Student: Which surface of the target, a YdhG-like domain-containing protein from the Terrabacteria group, does this nanobody cover?

The target sequence is: METFEEFLETIENPDHREQTKKVLDWVSESYPELGQRIGWNQPMFTHHGTFILAFSTSKKHLAVSPEKAGIDYFADEIRKAGHDHSKMLVRFPWGKPVDYELLGKMIEFNIKDKAECTTFWRK

The starting binder is: QLQLVESGGGLVQAGGSLRLSCTASGSADIMGWFRQGPGKEREFVAVIRFTIDYTYYVDSVKGRFTISRDNAKNTLYLQMNSLKSEDTAVYYCAASFYSLARVAYWGKGTRVTVSS

Predicted complex (target, then binder):
Amino acid sequence: METFEEFLETIENPDHREQTKKVLDWVSESYPELGQRIGWNQPMFTHHGTFILAFSTSKKHLAVSPEKAGIDYFADEIRKAGHDHSKMLVRFPWGKPVDYELLGKMIEFNIKDKAECTTFWRK
Amino acid sequence: QLQLVESGGGLVQAGGSLRLSCTASGSADIMGWFRQGPGKEREFVAVIRFTIDYTYYVDSVKGRFTISRDNAKNTLYLQMNSLKSEDTAVYYCAASFYSLARVAYWGKGTRVTVSS
């Protein structure tokens, strides 16, 4: 798998596929400074060779990861917004709005916090 | 409602310089420049994200164009040096509060023509 389009084609439910495409397009258009790649068959956004944000899907939700540090930094905001989350993921159930404001905050946090990062992942 | 007024476009010879201005009637979190060349889709040129003090340029203009702001005048600038014929376009100022995918306000544009 080499492209976001190929990733989207793996999503069986057409409504889930359309929503996922809208979210990926939103990130691309909102943050033209980010690079794009596939890692672990997942769409990933990068900046200066560092990981910024990745997406994955299940039957129940669209999931996003800003690394553990991003989850930790926004933990109180994620809880107050009522989003389901783990140590590595925030989950947006299908059929409910995606929290684009949170996505933007996580991306901008990583752009700034990883400005001097020289490895793909945080150490 | 935010209003954006661009100025500074014109005819310039290749290798020359122009400075575009965009005066905003208020503040925004993000401001930037887009351009649309003849027969092309509108494309990103440069952005300032004021909340993180961050600027970024499309590769084709990096090193030649500089985006900046005069906070006192609420004016965004694009200094364009070493202009090339492919820089010919209508240049649009854009402003938003949290996303460039949903640009909240566009200027009407200012035309830049680079002659050889």

Tutor: It covers a helical stretch of the target bearing Trp26, Glu29 and Ser30, the following loop from Tyr31 to Glu33, strand residue His47, and a helical face from Tyr100 to Lys112. Numbering is sequential along each chain and follows no antibody scheme. All structures and outcomes here are computed, and none has been measured. Each design is compared with the reference, the best so far.

Student: What happens to affinity when R49H and L100Y enter the starting binder?

Tutor: Predicted affinity falls. Binder Arg49 has a salt bridge to target Glu33, a hydrogen bond to the Ser30 backbone and contact with Tyr31, while binder Leu100 rests on target Ser30. Histidine is shorter and mostly neutral, so it probably cannot replace arginine, but the variant has no reliable placement and either mutation could be responsible.

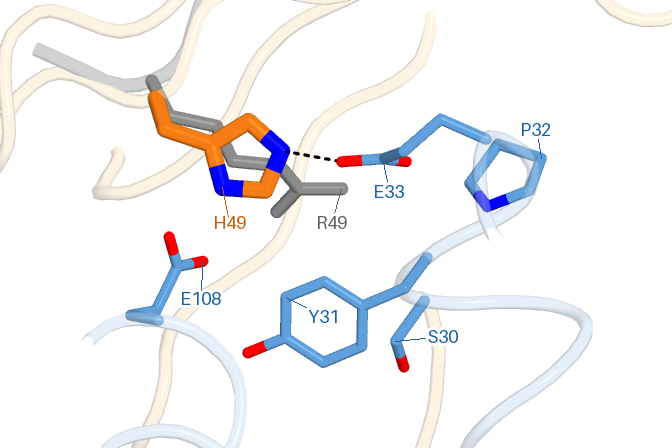
R49H near target Ser30, Tyr31 and Glu33, with the old side chain gray, the new one orange and target residues blue. Only one of the repeated predictions is pictured each time, with dashes for its possible hydrogen bonds; the text follows the consensus of the predictions, so the two can differ.

Student: Is a design with Y98L and V103W expected to keep, gain or lose binding?

Tutor: It is expected to gain a great deal, and becomes the reference. Binder Tyr98 lies against target Tyr100 and Glu101, whereas Leu98 sits on target Gly104 and Glu108, perhaps using the room glycine leaves on the helix. Binder Val103 has no steady partner, but Trp103 donates a hydrogen bond to the target's Glu29 backbone. Binder Arg102 also gains a salt bridge to that glutamate. The credit belongs to the pair.

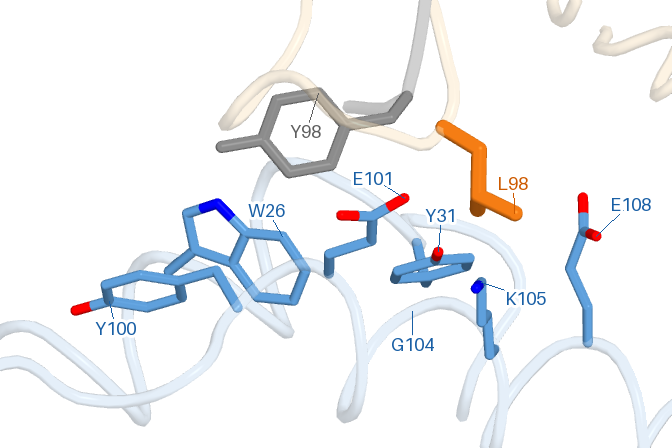
Y98L among target Tyr100, Glu101, Gly104 and Glu108.

Student: Would V47K with Y54V make a stronger or weaker candidate?

Tutor: Far weaker, the predictions suggest. In the reference, binder Val47 grazes target Glu33, and binder Tyr54 hydrogen-bonds to target His47 while touching Glu33 and Ile111. The mutations add a charge and remove a ring, but the variant's position is too uncertain to show which matters.

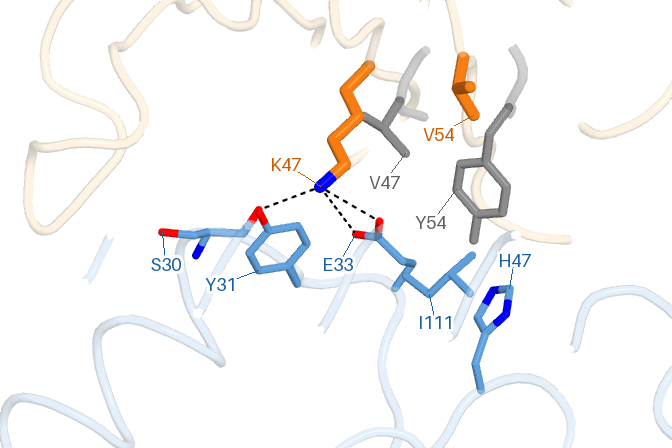
Y54V and V47K with target Glu33, His47 and Ile111.

Student: What does I52D do to affinity?

Tutor: Predicted affinity falls sharply. Binder Ile52 nestles against target Glu108, Ile111 and Lys112. No dependable arrangement emerges for the variant, but aspartate plausibly sacrifices nonpolar contact and repels that glutamate.

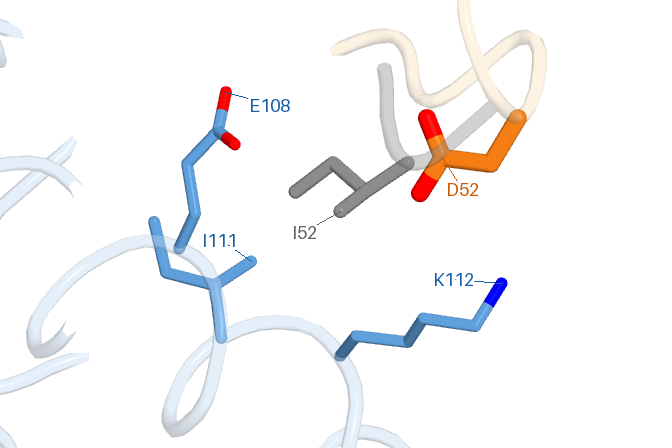
I52D laid onto the reference pose, beside target Glu108, Ile111 and Lys112.

Student: Should L98Y with W103K keep, gain or lose binding?

Tutor: A large loss is predicted. The binder gives up the leucine on target Gly104 and Glu108 and the tryptophan bonded to the target's Glu29 backbone. The new contacts are uncertain, and with both positions changing again, their contributions remain entangled.

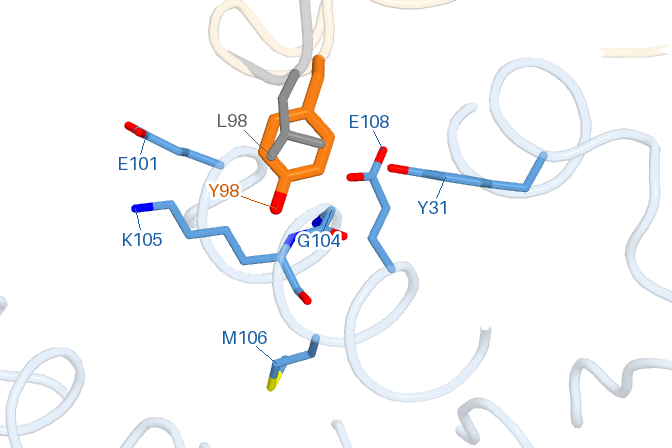
L98Y near target Gly104, Lys105 and Glu108.

Student: Is I52R a stronger or weaker candidate?

Tutor: Much weaker, as modelled. Arginine might seem a natural partner for target Glu108, yet the variant cannot be placed with confidence. Since both charges fare badly, the site by target Ile111 and Lys112 probably prefers isoleucine's compact hydrocarbon.

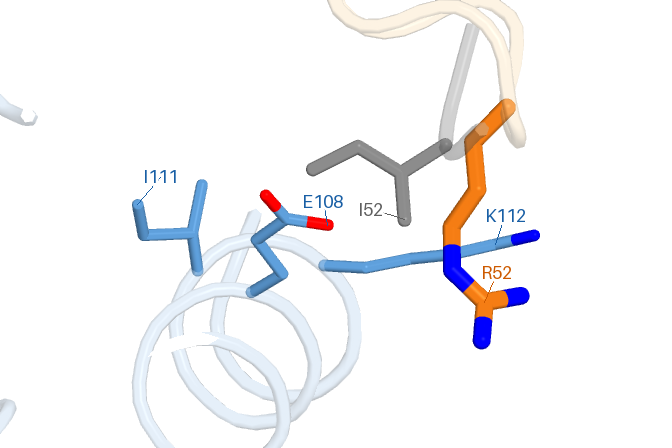
I52R beside target Glu108, Ile111 and Lys112.

Student: How does affinity respond to S96Y?

Tutor: Computed affinity rises, and this design becomes the reference. Binder Ser96 makes no lasting contact, whereas tyrosine leans on target Ser30 and hydrogen-bonds to it, apparently spanning a gap. Binder Ala101 also gains a backbone hydrogen bond to target Trp26 and contact with Tyr100, although binder Arg102 lets go of target Trp26 and Glu29.

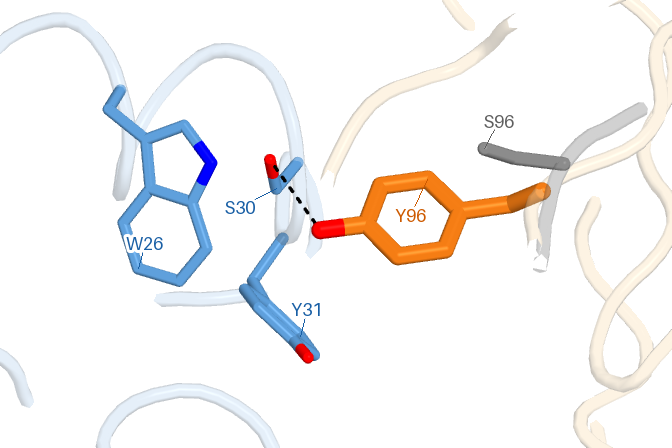
S96Y with target Trp26, Ser30 and Tyr31.

Student: Would R49Y with L98K keep, gain or lose binding?

Tutor: It is expected to lose heavily. Binder Tyr49 hydrogen-bonds to target Glu33 but lacks arginine's salt bridge and its bond to the target's Ser30 backbone. Binder Lys98 trades leucine's packing for a salt bridge to target Glu108, while binder Thr51 and Ile52 lose contact with that glutamate. One new charge pair seems poor compensation.

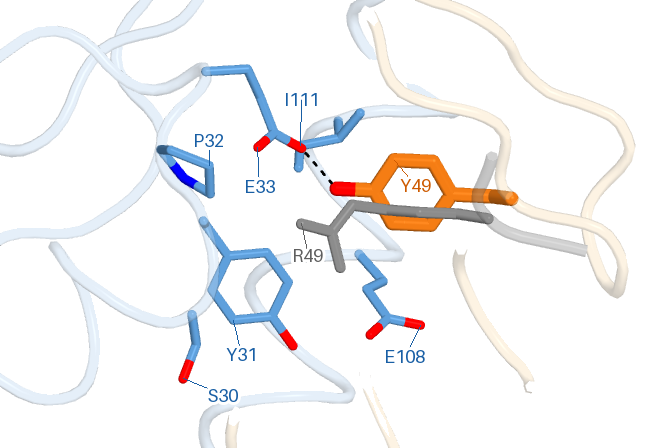
R49Y among target Ser30, Tyr31, Glu33 and Glu108.

Student: Does A101G make a stronger or weaker candidate?

Tutor: Weaker, by prediction. Glycine preserves the backbone hydrogen bond to target Trp26 but loses alanine's packing against target Trp26 and Tyr100, and binder Leu98 slips off target Gly104. Even a methyl group appears useful against these rings, and glycine may also loosen the loop.

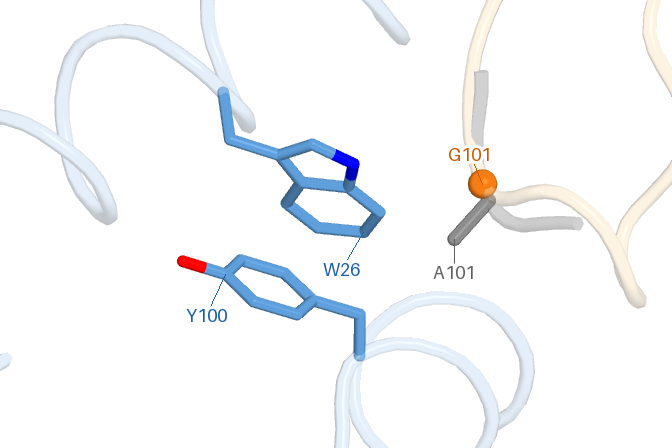
A101G beside target Trp26 and Tyr100.

Student: What happens to affinity with I30S in the binder?

Tutor: Predicted affinity rises, giving a new reference. Both side chains only skim target Glu108, so direct contact does not explain it. The effect may be indirect: binder Tyr96 reaches target Tyr31, binder Leu98 reaches target Lys105, and binder Trp103 bonds to the backbone of target Ser30, though Tyr96 loses its hydrogen bond to that serine.

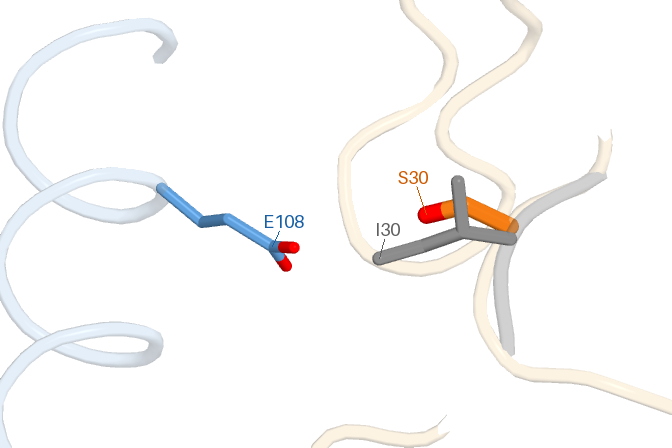
I30S near target Glu108.

Student: Is Y96P likely to keep, gain or lose binding?

Tutor: It is predicted to lose substantially. Tyrosine covers target Ser30 and Tyr31, while proline finds no stable contact. Binder Leu98 also leaves target Gly104 and Lys105, and binder Ala101 loses its bond to target Trp26, suggesting that proline's constrained backbone reshapes the loop.

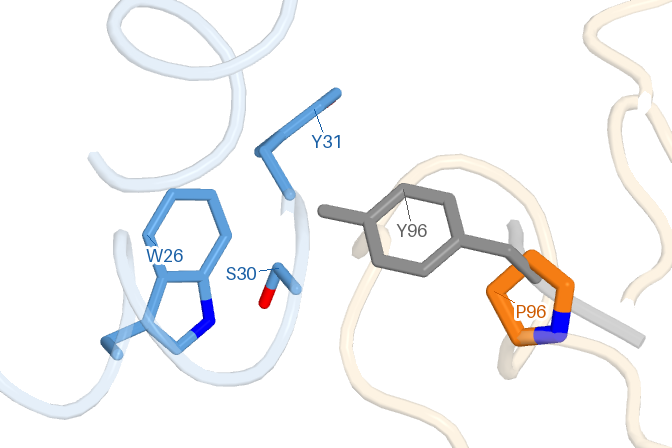
Y96P with target Trp26, Ser30 and Tyr31.

Student: Would T51S be stronger or weaker?

Tutor: Neither; its modelled binding seems equivalent, and the reference retains Thr51. Both residues hydrogen-bond to target Glu108, so their shared hydroxyl probably suffices without threonine's methyl group.

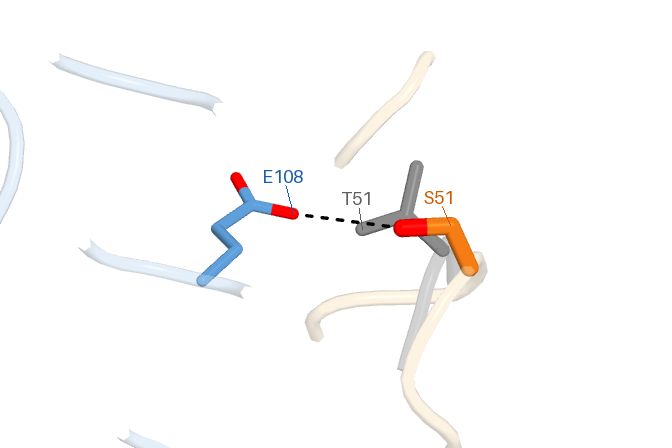
T51S beside target Glu108.

Student: What does Y54V alone do to affinity?

Tutor: Predicted affinity holds about steady, and Tyr54 stays. Valine gives up tyrosine's hydrogen bond and packing with target His47 and only brushes Ile111, so those contacts look dispensable. This casts suspicion on V47K in the earlier pair, although the reference has since changed.

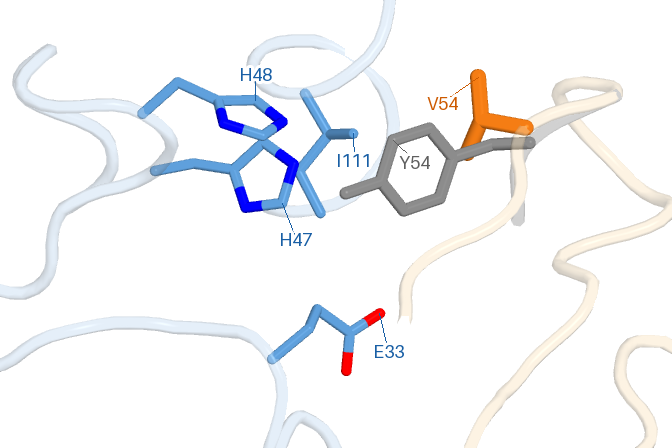
Y54V near target His47 and Ile111.

Student: Do L98R and A101D together keep, gain or lose binding?

Tutor: They are expected to lose binding. Binder Arg98 scarcely reaches target Lys105 and Glu108, where leucine fits against both and Gly104. Binder Asp101 keeps alanine's contacts with target Trp26 and Tyr100, but sets a charge against aromatic rings. Either could be costly.

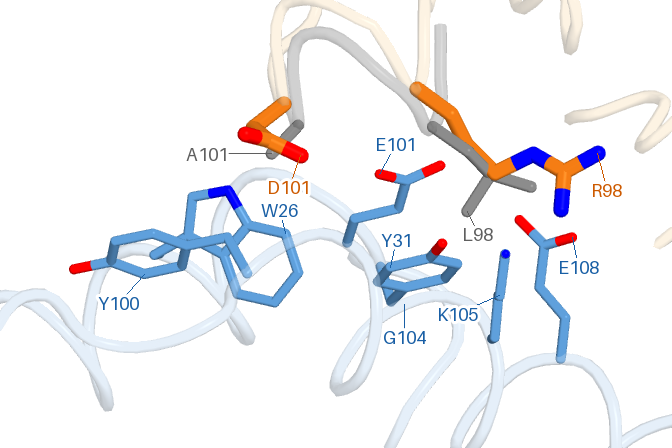
A101D and L98R among target Trp26, Tyr100, Gly104, Lys105 and Glu108.

Student: Is V47K with S99N a stronger or weaker candidate?

Tutor: Far weaker in the predictions. Unlike valine, binder Lys47 forms a salt bridge to target Glu33 and bonds to the target's Ser30 backbone, but binder Tyr56 loses target His47 and His48. Binder position 99 stays marginal to target Glu101. Lysine may disturb its neighbours, though no design tests it alone.

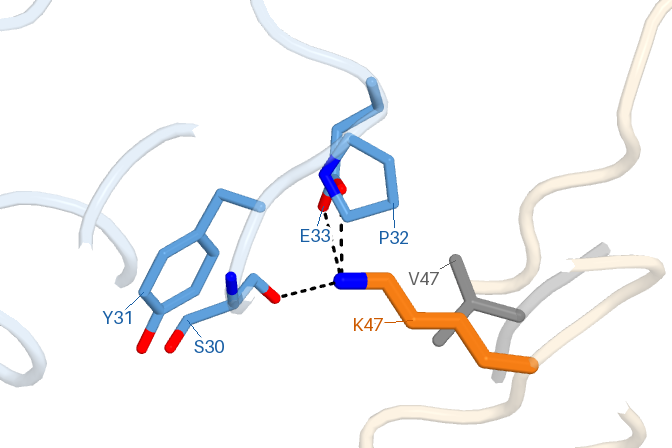
V47K with target Ser30, Tyr31, Pro32 and Glu33.

Student: How does affinity change with Y54S?

Tutor: Computed affinity stays roughly level, and the reference stands. Serine, like valine, loses target His47 and makes only glancing contact with Ile111, again suggesting that the ring is optional.

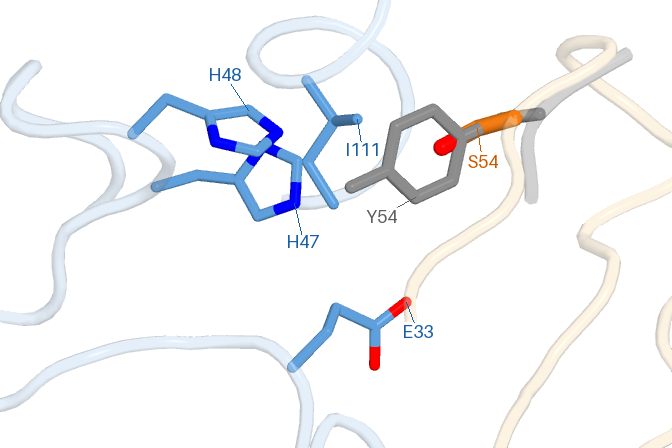
Y54S near target His47 and Ile111.

Student: Should S30L with W103S keep, gain or lose binding?

Tutor: A severe loss is predicted. Binder Ser30 hardly meets target Glu108, whereas binder Trp103 bonds to the backbone of target Glu29 and Ser30. Serine is probably too short to replace tryptophan, but the variant's placement is unresolved and the leucine may contribute.

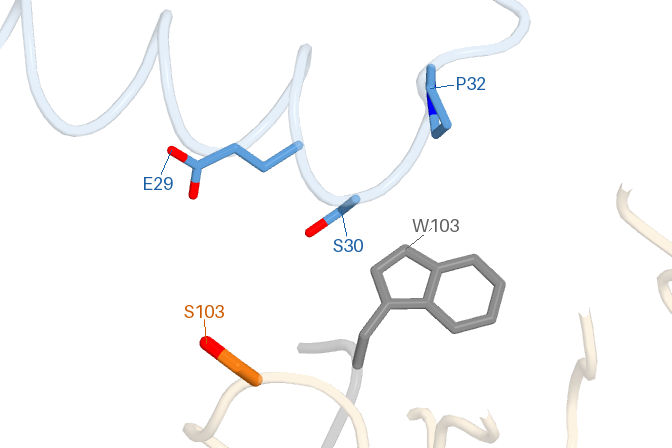
W103S laid onto the reference pose, beside target Glu29, Ser30 and Pro32.

Student: Would Y54N with W103Q be stronger or weaker?

Tutor: Much weaker, as computed. Binder Asn54 loses target His47, and binder Gln103 bonds to target Glu29 without reproducing tryptophan's hold on the backbone. Binder Tyr96 also loses target Tyr31. Because position 54 tolerates valine and serine, W103Q is the likelier cause.

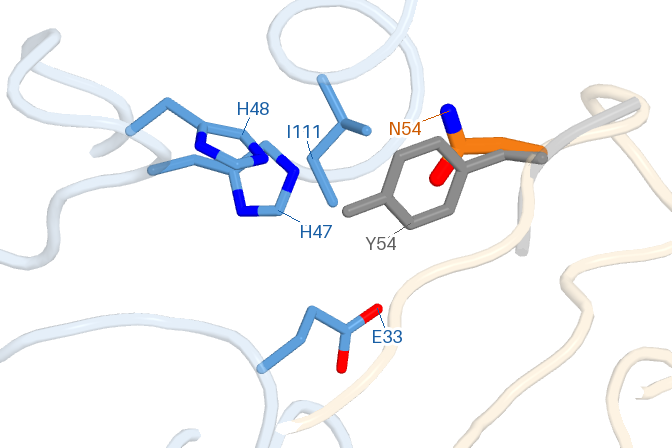
Y54N near target His47 and Ile111.

Student: What happens to affinity with I52D and A101M?

Tutor: Predicted affinity drops steeply. Binder Asp52 retains target Lys112 but loses Glu108 and Ile111, and binder Thr51 loses its hydrogen bond. Binder Met101 preserves alanine's contacts. Given its earlier result alone, I52D could account for the drop, leaving methionine's effect unknown.

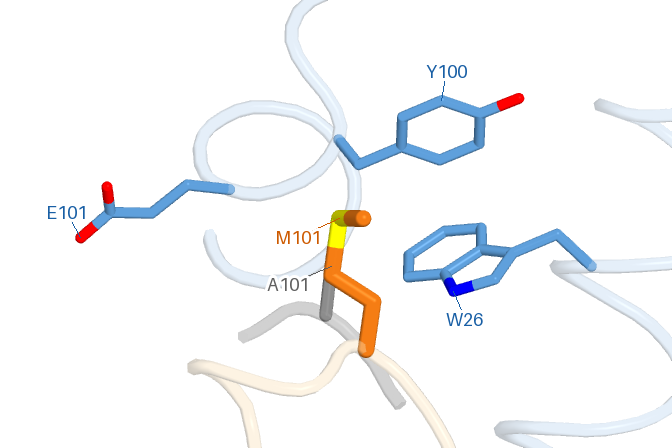
A101M beside target Trp26, Tyr100 and Glu101.

Student: Which design ranks best overall?

Tutor: The one carrying I30S, S96Y, Y98L and V103W, which ranks far above the start and has a confidently predicted interface.

Its sequence is: QLQLVESGGGLVQAGGSLRLSCTASGSADSMGWFRQGPGKEREFVAVIRFTIDYTYYVDSVKGRFTISRDNAKNTLYLQMNSLKSEDTAVYYCAAYFLSLARWAYWGKGTRVTVSS

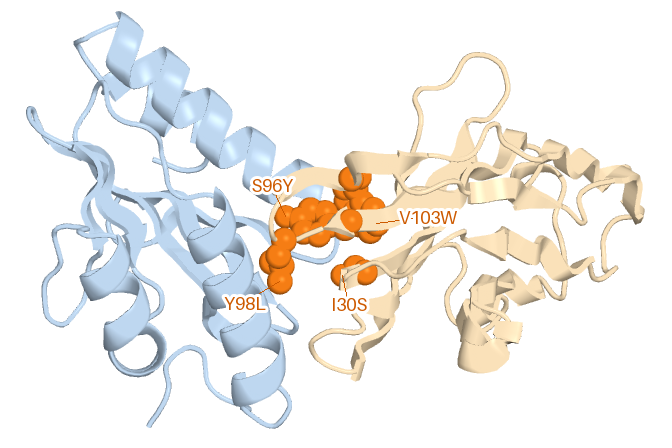
The final complex, with the target pale blue, the binder pale orange and side chains differing from the start as orange spheres.

Student: What does this target want from a binder?

Tutor: The predictions favor nonpolar side chains, binder Ile52 and Leu98, against the target's helix from Gly104 to Lys112, despite its charged residues. Around target Glu29 to Tyr31, they favor large aromatics capable of hydrogen bonding, binder Tyr96 and Trp103. They also favor binder Ala101 against target Trp26 and Tyr100, and binder Arg49 paired with target Glu33. The evidence for binder positions 49, 98 and 103 comes only from paired mutations.

Elsewhere in the binder, serine is preferred to isoleucine at 30, either threonine or serine serves at 51, and 54 accepts smaller residues. The predictions disfavor charge at 52, proline at 96 and glycine at 101. Less certainly, they argue against lysine at 47, positive charge at 98 and replacing Trp103.